Scientist: Which surface of the target does this binder cover?

Colleague: A broad stretch of strands and loops on FliW, a flagellar assembly factor from Paenibacillus, dotted with aromatic side chains. All structures and effects here come from computer prediction, not measurement.

Scientist: Here is the target: MHVPNMENEEVRVKEEVFEFKNGIPGFEQYNRYMIQSHDEYFSILQSVENEGVAFIITNPFIFFNEYEFELSDNDQELLGITNIKDVVVRSIVTWGDDPTKTTTNLMAPIILNVQNKRGRQVVLYPTPYNSKHPLLIQDSGKKGGEE

And the starting 71-residue minibinder: MKISPKKNPIEAELAKKKPSKRKTLESLKSIVEEMLEKGINGVSVDEKGELTIADKKALEKLLKSLEKILQ

Co-folded model of the target and the binder:
Amino acid sequence: MHVPNMENEEVRVKEEVFEFKNGIPGFEQYNRYMIQSHDEYFSILQSVENEGVAFIITNPFIFFNEYEFELSDNDQELLGITNIKDVVVRSIVTWGDDPTKTTTNLMAPIILNVQNKRGRQVVLYPTPYNSKHPLLIQDSGKKGGEE
Amino acid sequence: MKISPKKNPIEAELAKKKPSKRKTLESLKSIVEEMLEKGINGVSVDEKGELTIADKKALEKLLKSLEKILQ
């Protein structure tokens, strides 16, 4: 009589797959990644080709509200971007043994085009940002928002 | 093309919801628990700044550290 609606849950777990034509630096052999939303702060970017390779990613604008950068014409072309509304920005989260020192890479954001499902890790150069911006020290003194 | 929270309304709205240190740690604990449950290795950074795979043992160590901080 009570029947769980398991089909709706399976549809909601169906992940978007993004094509990373040149992969992610250090992991260039993997060209297809699936995003698994977890909560409003973190998601998993997982290789479809090797389930043992996954990145924790975040929305850097949540933690660094002054974060901004120029996306080059070449990167726009490679991503097929025609409208800024199709651009989603994420950043890779990394940690060591001490979770209070968890960081995110603002120097090389993950750029996603949700229209055509292309993704690319774009290395910003030159940039005031680095690869290890602390997530838990809100007044870190990093160069976010300062030129 | 300039990318900023003020140019993307969806991202700008999310930027207004900056979490506390505790909420951030709770969310990290939750996603690490999901990764362990699903058998997913993470990618982390070693002392030399190189990306490396954080296997189950490394994730379990991280989870225990998170539990201690949040207890």

Each variant builds on the template, the best design so far. If you tried K21R/V45A/L62F, what outcome for binding would you anticipate?

Colleague: A predicted improvement, so this becomes the template. Phe62, in the binder's third helix, keeps leucine's contacts with target Trp95 and Pro99, and its ring may suit those flat surfaces better. Arg21 stays against target Leu136, while Ala45 only grazes target Thr94. No swap can be credited separately.

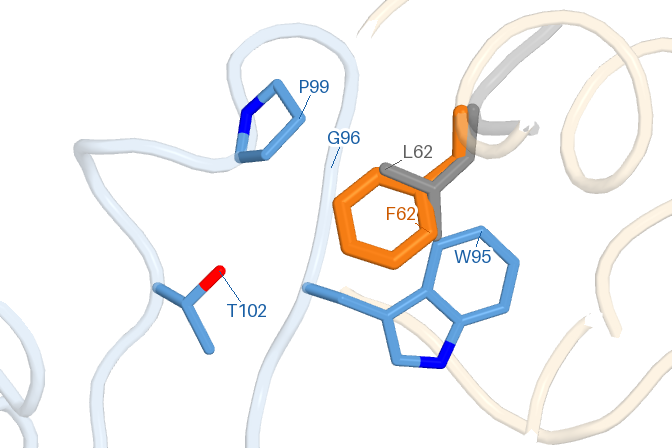
L62F beside target Trp95 and Pro99, with the old side chain gray, the new one orange and target residues blue. Dashes in these pictures mark polar contacts in a single prediction; the text counts only contacts that most of the models share.

Scientist: Characterise the binding outcome of K18G/I31S/V43L.

Colleague: Severely impaired, the prediction says. Binder Ile31, in the second helix, rests against target His38, Phe42, Ile44 and Ile56. Small, polar serine hardly reaches them, which probably costs hydrophobic burial. Binder Leu43 also loses valine's contact with target Val53 and backbone hydrogen bond to Trp95.

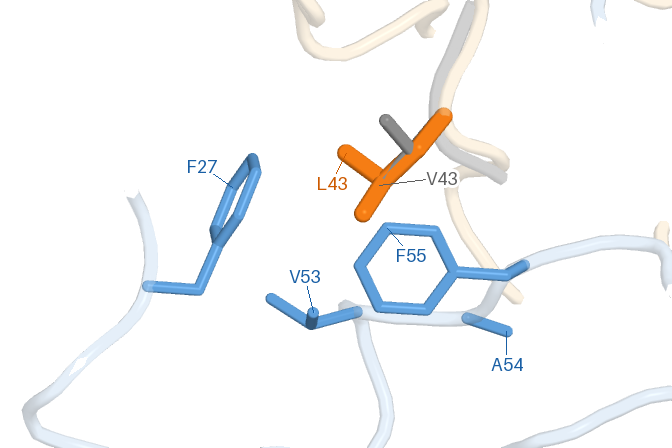
V43L among target Phe27, Val53, Ala54 and Phe55.

Scientist: How would you describe the impact of K7F/P9E/K17L?

Colleague: Negligible, as modelled. In the binder's loops, Phe7 reaches target Ile84 and Leu17 meets target Met6 and Ile62, while helical Glu9 finds no steady partner. The added nonpolar contact brings no clear gain.

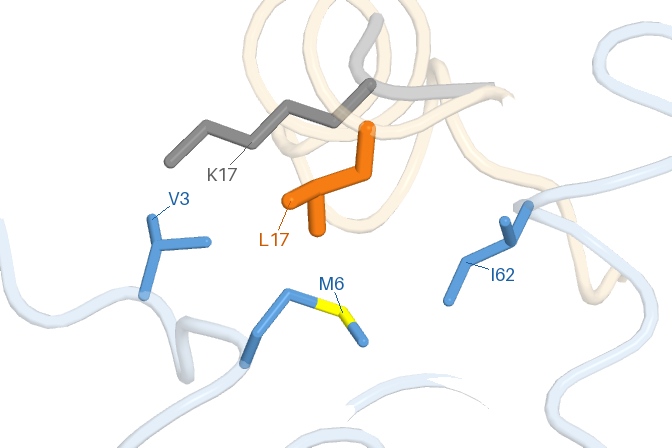
K17L near target Val3, Met6 and Ile62.

Scientist: What does I10V/L66I/I69E do to the strength of the complex?

Colleague: Nothing notable is predicted. Binder Val10 trades target Asn5 for Pro4, and Ile66 keeps leucine's contact with target Pro99. Binder Glu69 moves from Pro99 to Thr100, near negatively charged Asp98, so this end of the third helix seems tolerant.

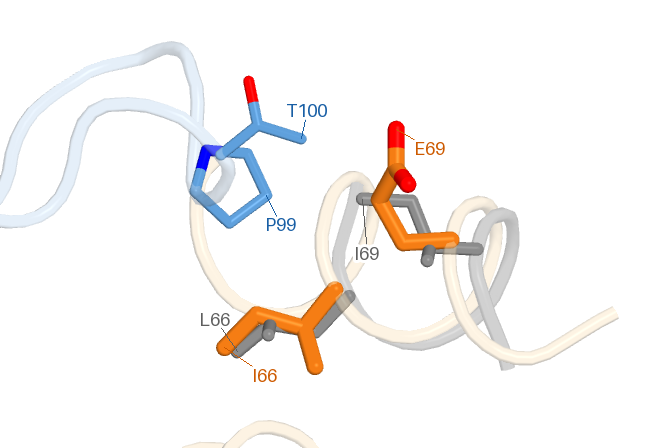
I69E and L66I beside target Pro99 and Thr100.

Scientist: What would you anticipate from P5I/E11H/A15I?

Colleague: Essentially no predicted change. Unlike proline, binder Ile5 has a backbone NH, and it pairs with target Phe69, while binder Met1 loses its pairing with target Leu71. His11 trades target Asn59 for Asn5, and Ile15 reaches target Ile62. Gains and losses may cancel.

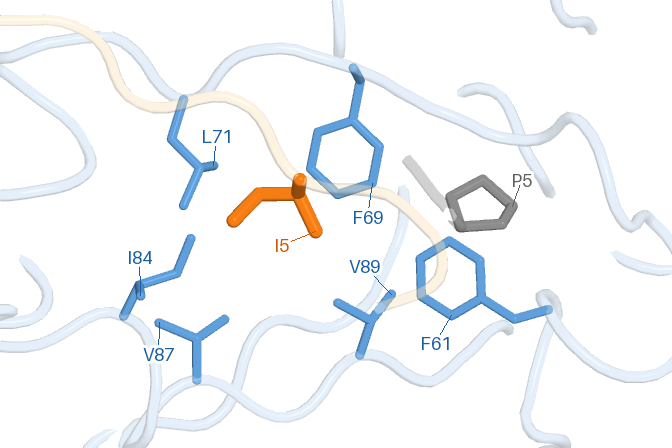
P5I near target Phe61, Phe69 and Leu71, with the old binder laid onto the new pose.

Scientist: Characterise binding with P5M/E11I/I31Y.

Colleague: Impaired, in the model. Binder Tyr31 hydrogen-bonds to the target backbone at Asp39 and Phe42 but gives up His38 and Ile56, suggesting the ring fits the site poorly. Binder Ile11 loses its hydrogen bond to target Asn59, while Met5 stays on target Phe61.

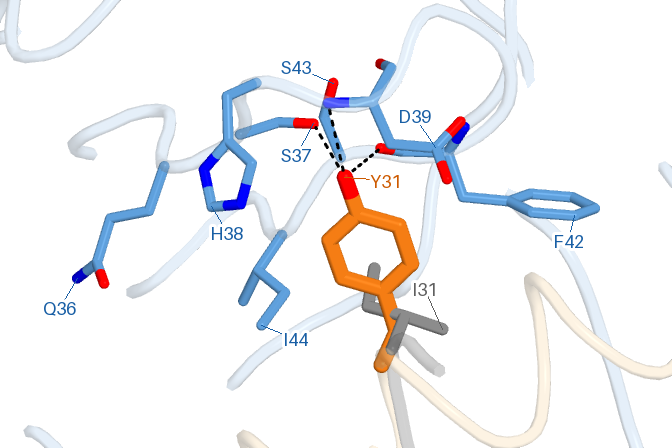
I31Y among target His38, Asp39, Phe42 and Ile44.

Scientist: And the impact of S4N/I31V/S44G?

Colleague: Most likely negligible. Binder Val31 retains most of isoleucine's contacts, so a smaller branched hydrophobe appears sufficient. Asn4 gains a hydrogen bond to target Glu68, while Gly44 largely lets go of target Trp95.

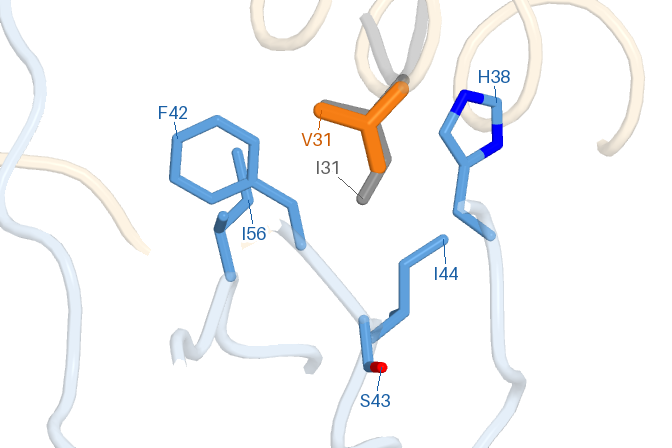
I31V against target His38, Phe42, Ile44 and Ile56.

Scientist: What does P5F/E13F/I31D/T52F do to the complex?

Colleague: It is predicted to weaken it greatly, and the binder shifts. Binder Asp31 abandons the hydrophobic patch and sits near target Asp39, a plausible repulsion. Phe5 pairs with target Phe69 as binder Met1 loses its backbone bonds to target Glu70 and Leu71. Binder Phe13 and Phe52 make no lasting contact.

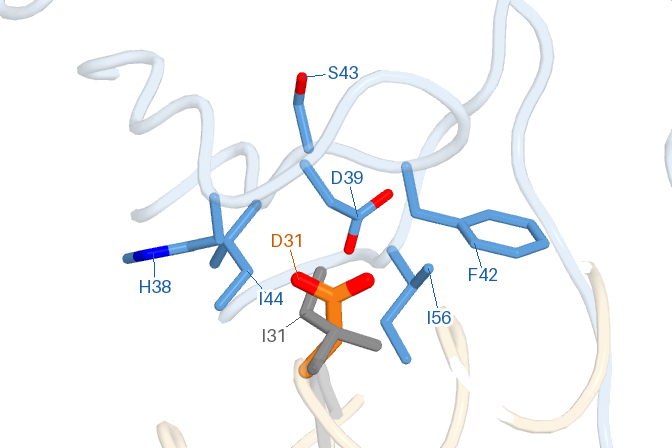
I31D near target Asp39, Phe42 and Ile44.

Scientist: If you tried R21K/K23E/E34R, what would you expect?

Colleague: Much the same predicted binding. Binder Lys21 still touches target Leu136, and Glu23 loosens from target Tyr41. Arg34 keeps the hydrogen bond to target His38 and adds one to Ser37's backbone. Charge seems to matter little at these binder positions.

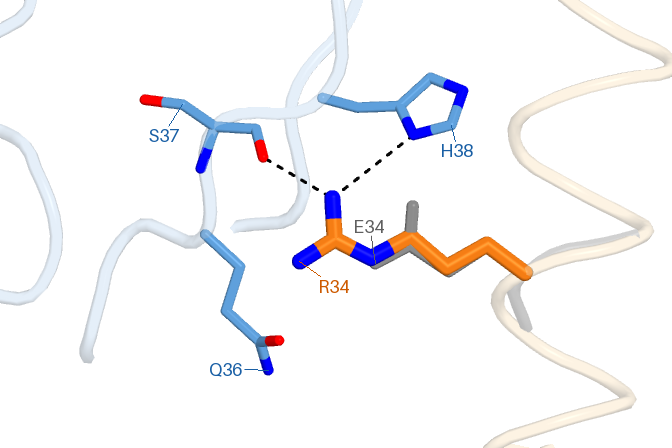
E34R beside target Ser37 and His38.

Scientist: Characterise the outcome of S4N/K7F/S44A/A58R.

Colleague: Improved predicted binding, making this the new template. Binder Phe7 nestles among target Phe61, Ile84, Val87 and Val89, where lysine had no steady partner. Arg58 forms a salt bridge with target Asp97, Ala44 stays on Trp95, and Asn4 contributes little contact. K7F and S4N each appeared in neutral variants, so the gain may need the combination.

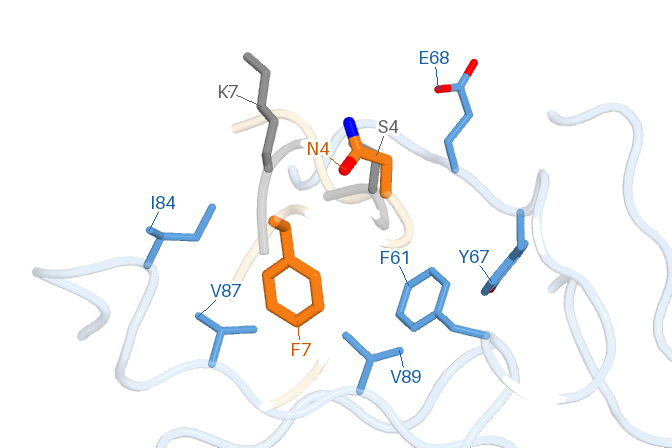
K7F and S4N near target Phe61, Glu68, Ile84, Val87 and Val89.

Scientist: How would you describe the impact of K23M/T24P/K38R?

Colleague: Negative, by prediction. Binder Pro24 loses threonine's contact with target Phe42, and proline may also strain the second helix. Met23 and Arg38 keep their target partners, Tyr41 and Gln36.

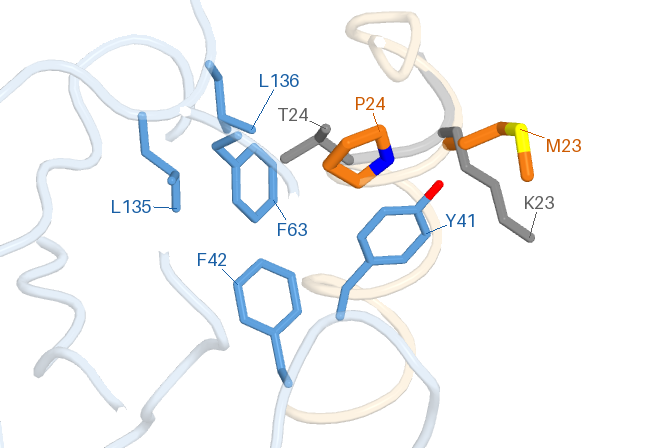
T24P and K23M near target Tyr41, Phe42, Phe63 and Leu136.

Scientist: What does F7M/S27N/F62Q/L66I do to the complex's strength?

Colleague: Weakens it sharply, in the model. Binder Met7 keeps only target Ile84, and polar Gln62 leaves target Pro99, though it hydrogen-bonds to Gly96's backbone. Asn27 loses serine's hydrogen bond to target Asp39. L66I was tolerated earlier, so I suspect the lost aromatic rings.

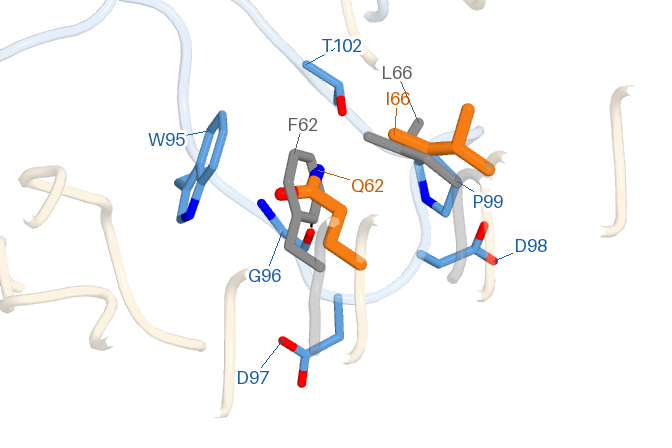
F62Q and L66I beside target Trp95, Gly96 and Pro99.

Scientist: What would you anticipate from P5V/K23F/I31L/S65V?

Colleague: A predicted decline. Binder Leu31 keeps most of isoleucine's contacts, and Val65 stays on target Pro99. Phe23 leaves target Tyr41, and Val5 pairs with target Phe69 while binder Met1 loses its backbone bonds. Similar changes were tolerated before, so the contacts don't settle the cause.

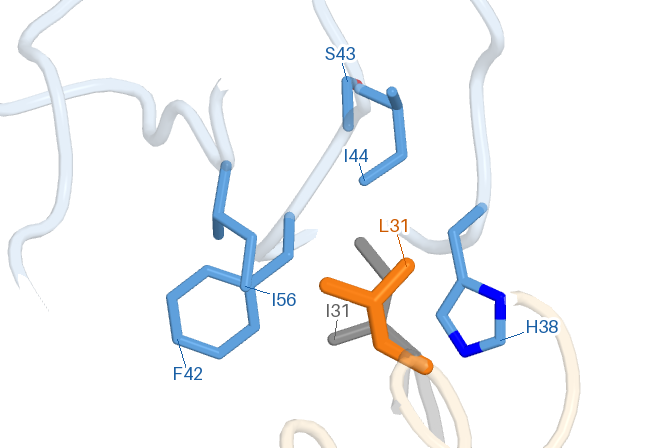
I31L against target His38, Phe42, Ile44 and Ile56.

Scientist: Characterise binding with E11N/T24Y/S27I.

Colleague: Impaired, as computed. Binder Asn11 gives up a salt bridge with target Arg90, and Ile27 cannot hydrogen-bond to target Asp39. Bulky Tyr24 leaves target Phe63 for Thr102 and Leu135. Any of these could contribute.

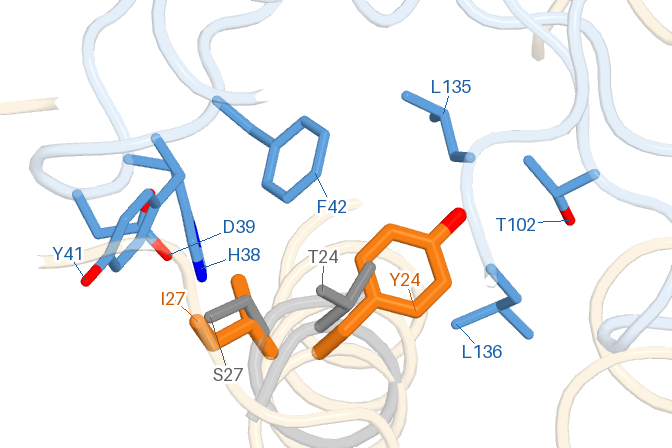
T24Y and S27I near target Asp39, Phe42, Thr102 and Leu135.

Scientist: And the impact of K2S/L28I/R58I?

Colleague: Most likely negative. Binder Ser2 gains a hydrogen bond to target Glu70, but Ile58 loses the bridge to target Asp97. Ile28 keeps leucine's partners, although binder Thr24 slips off target Phe42, so altered helix packing may contribute.

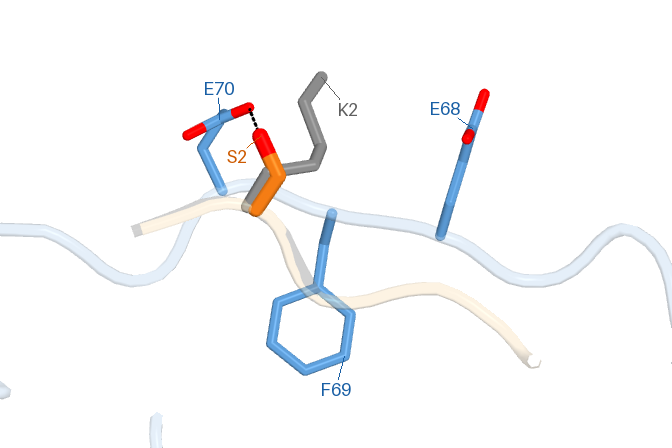
K2S beside target Glu68, Phe69 and Glu70.

Scientist: What does K2H/S27F/G42F do to the complex?

Colleague: Weakens it substantially, the model predicts. Binder Gly42 had a backbone hydrogen bond to target Gly52. Phenylalanine there loses it and presses against target Ala54, Ile56 and Trp95, perhaps crowding binder Val43, which loses its bond to Trp95. Phe27 replaces the hydrogen bond to target Asp39 with bulk. His2's new bonds to target Glu68 and Glu70 don't compensate.

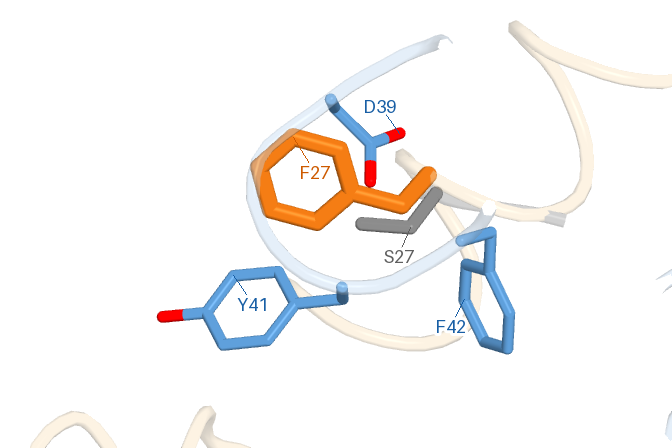
S27F near target Asp39, Tyr41 and Phe42.

Scientist: If you tried K18R/K23V/S27K, what would you expect?

Colleague: Essentially no predicted change. Binder Arg18 hydrogen-bonds to the target backbone at Phe63, Pro134 and Leu135, while Val23 only brushes target Tyr41. Binder Lys27 loses the bond to target Asp39, so that bond appears dispensable, at least here.

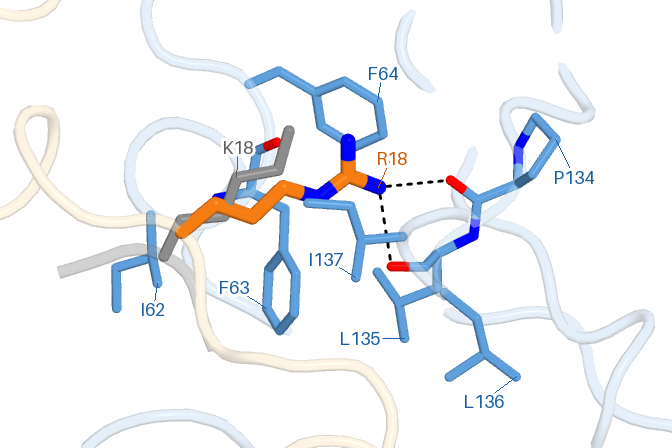
K18R near target Phe63, Pro134, Leu135 and Ile137.

Scientist: Characterise the outcome of A15L/K38L/R58H.

Colleague: About unchanged in the prediction. Binder Leu15 keeps alanine's contacts with target Phe61 and Ile62. Leu38 loses the hydrogen bond to target Gln36, and His58 the bridge to Asp97, so that bridge alone probably doesn't explain the decline with R58I.

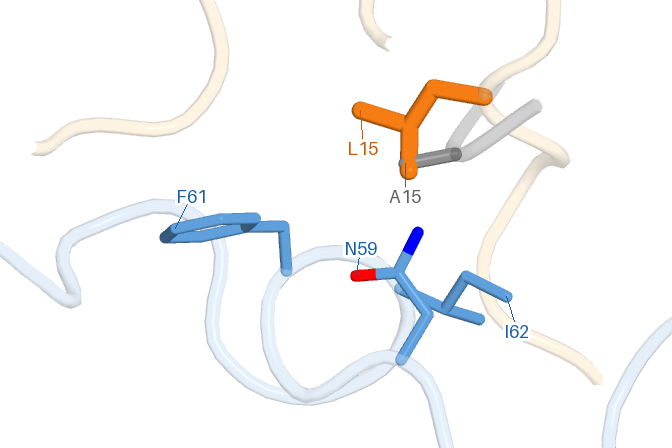
A15L beside target Asn59, Phe61 and Ile62.

Scientist: Which design comes out best?

Colleague: The one carrying K21R/V45A/L62F and S4N/K7F/S44A/A58R, with a confidently modelled interface and better predicted binding than the start: MKINPKFNPIEAELAKKKPSRRKTLESLKSIVEEMLEKGINGVAADEKGELTIADKKRLEKFLKSLEKILQ

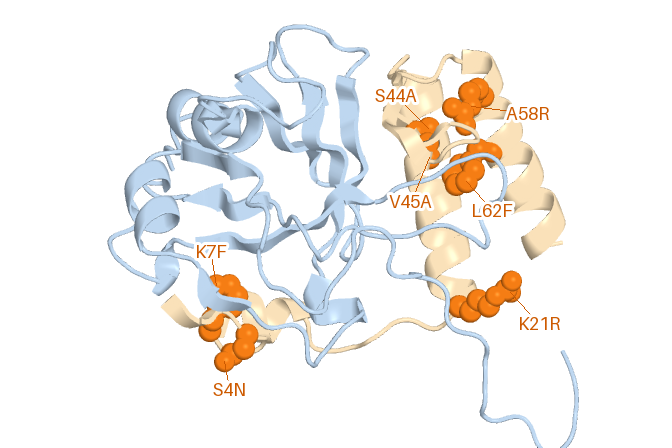
The whole final complex, target pale blue and binder pale orange, with side chains that differ from the start as orange spheres.

Scientist: So what does this target want from a binder?

Colleague: The predictions favor well-fitted hydrophobic side chains, though the swaps came in groups and individual roles are inferred. Binder position 31 suits isoleucine or valine against target Phe42, Ile44 and Ile56. Phenylalanine suits position 62, on target Trp95 and Pro99, and position 7, among target Phe61, Ile84, Val87 and Val89. Binder Gly42 and Val43 are worth keeping for their backbone pairing with the target, and Thr24 for its fit against target Phe42 and Phe63. Arginine at 58 complements target Asp97 but seems optional.

The predictions argue against serine, aspartate or tyrosine at binder position 31, glutamine at 62, proline or tyrosine at 24, and aromatic bulk at 27 or 42. Extra hydrogen bonds around the edges bring little predicted benefit.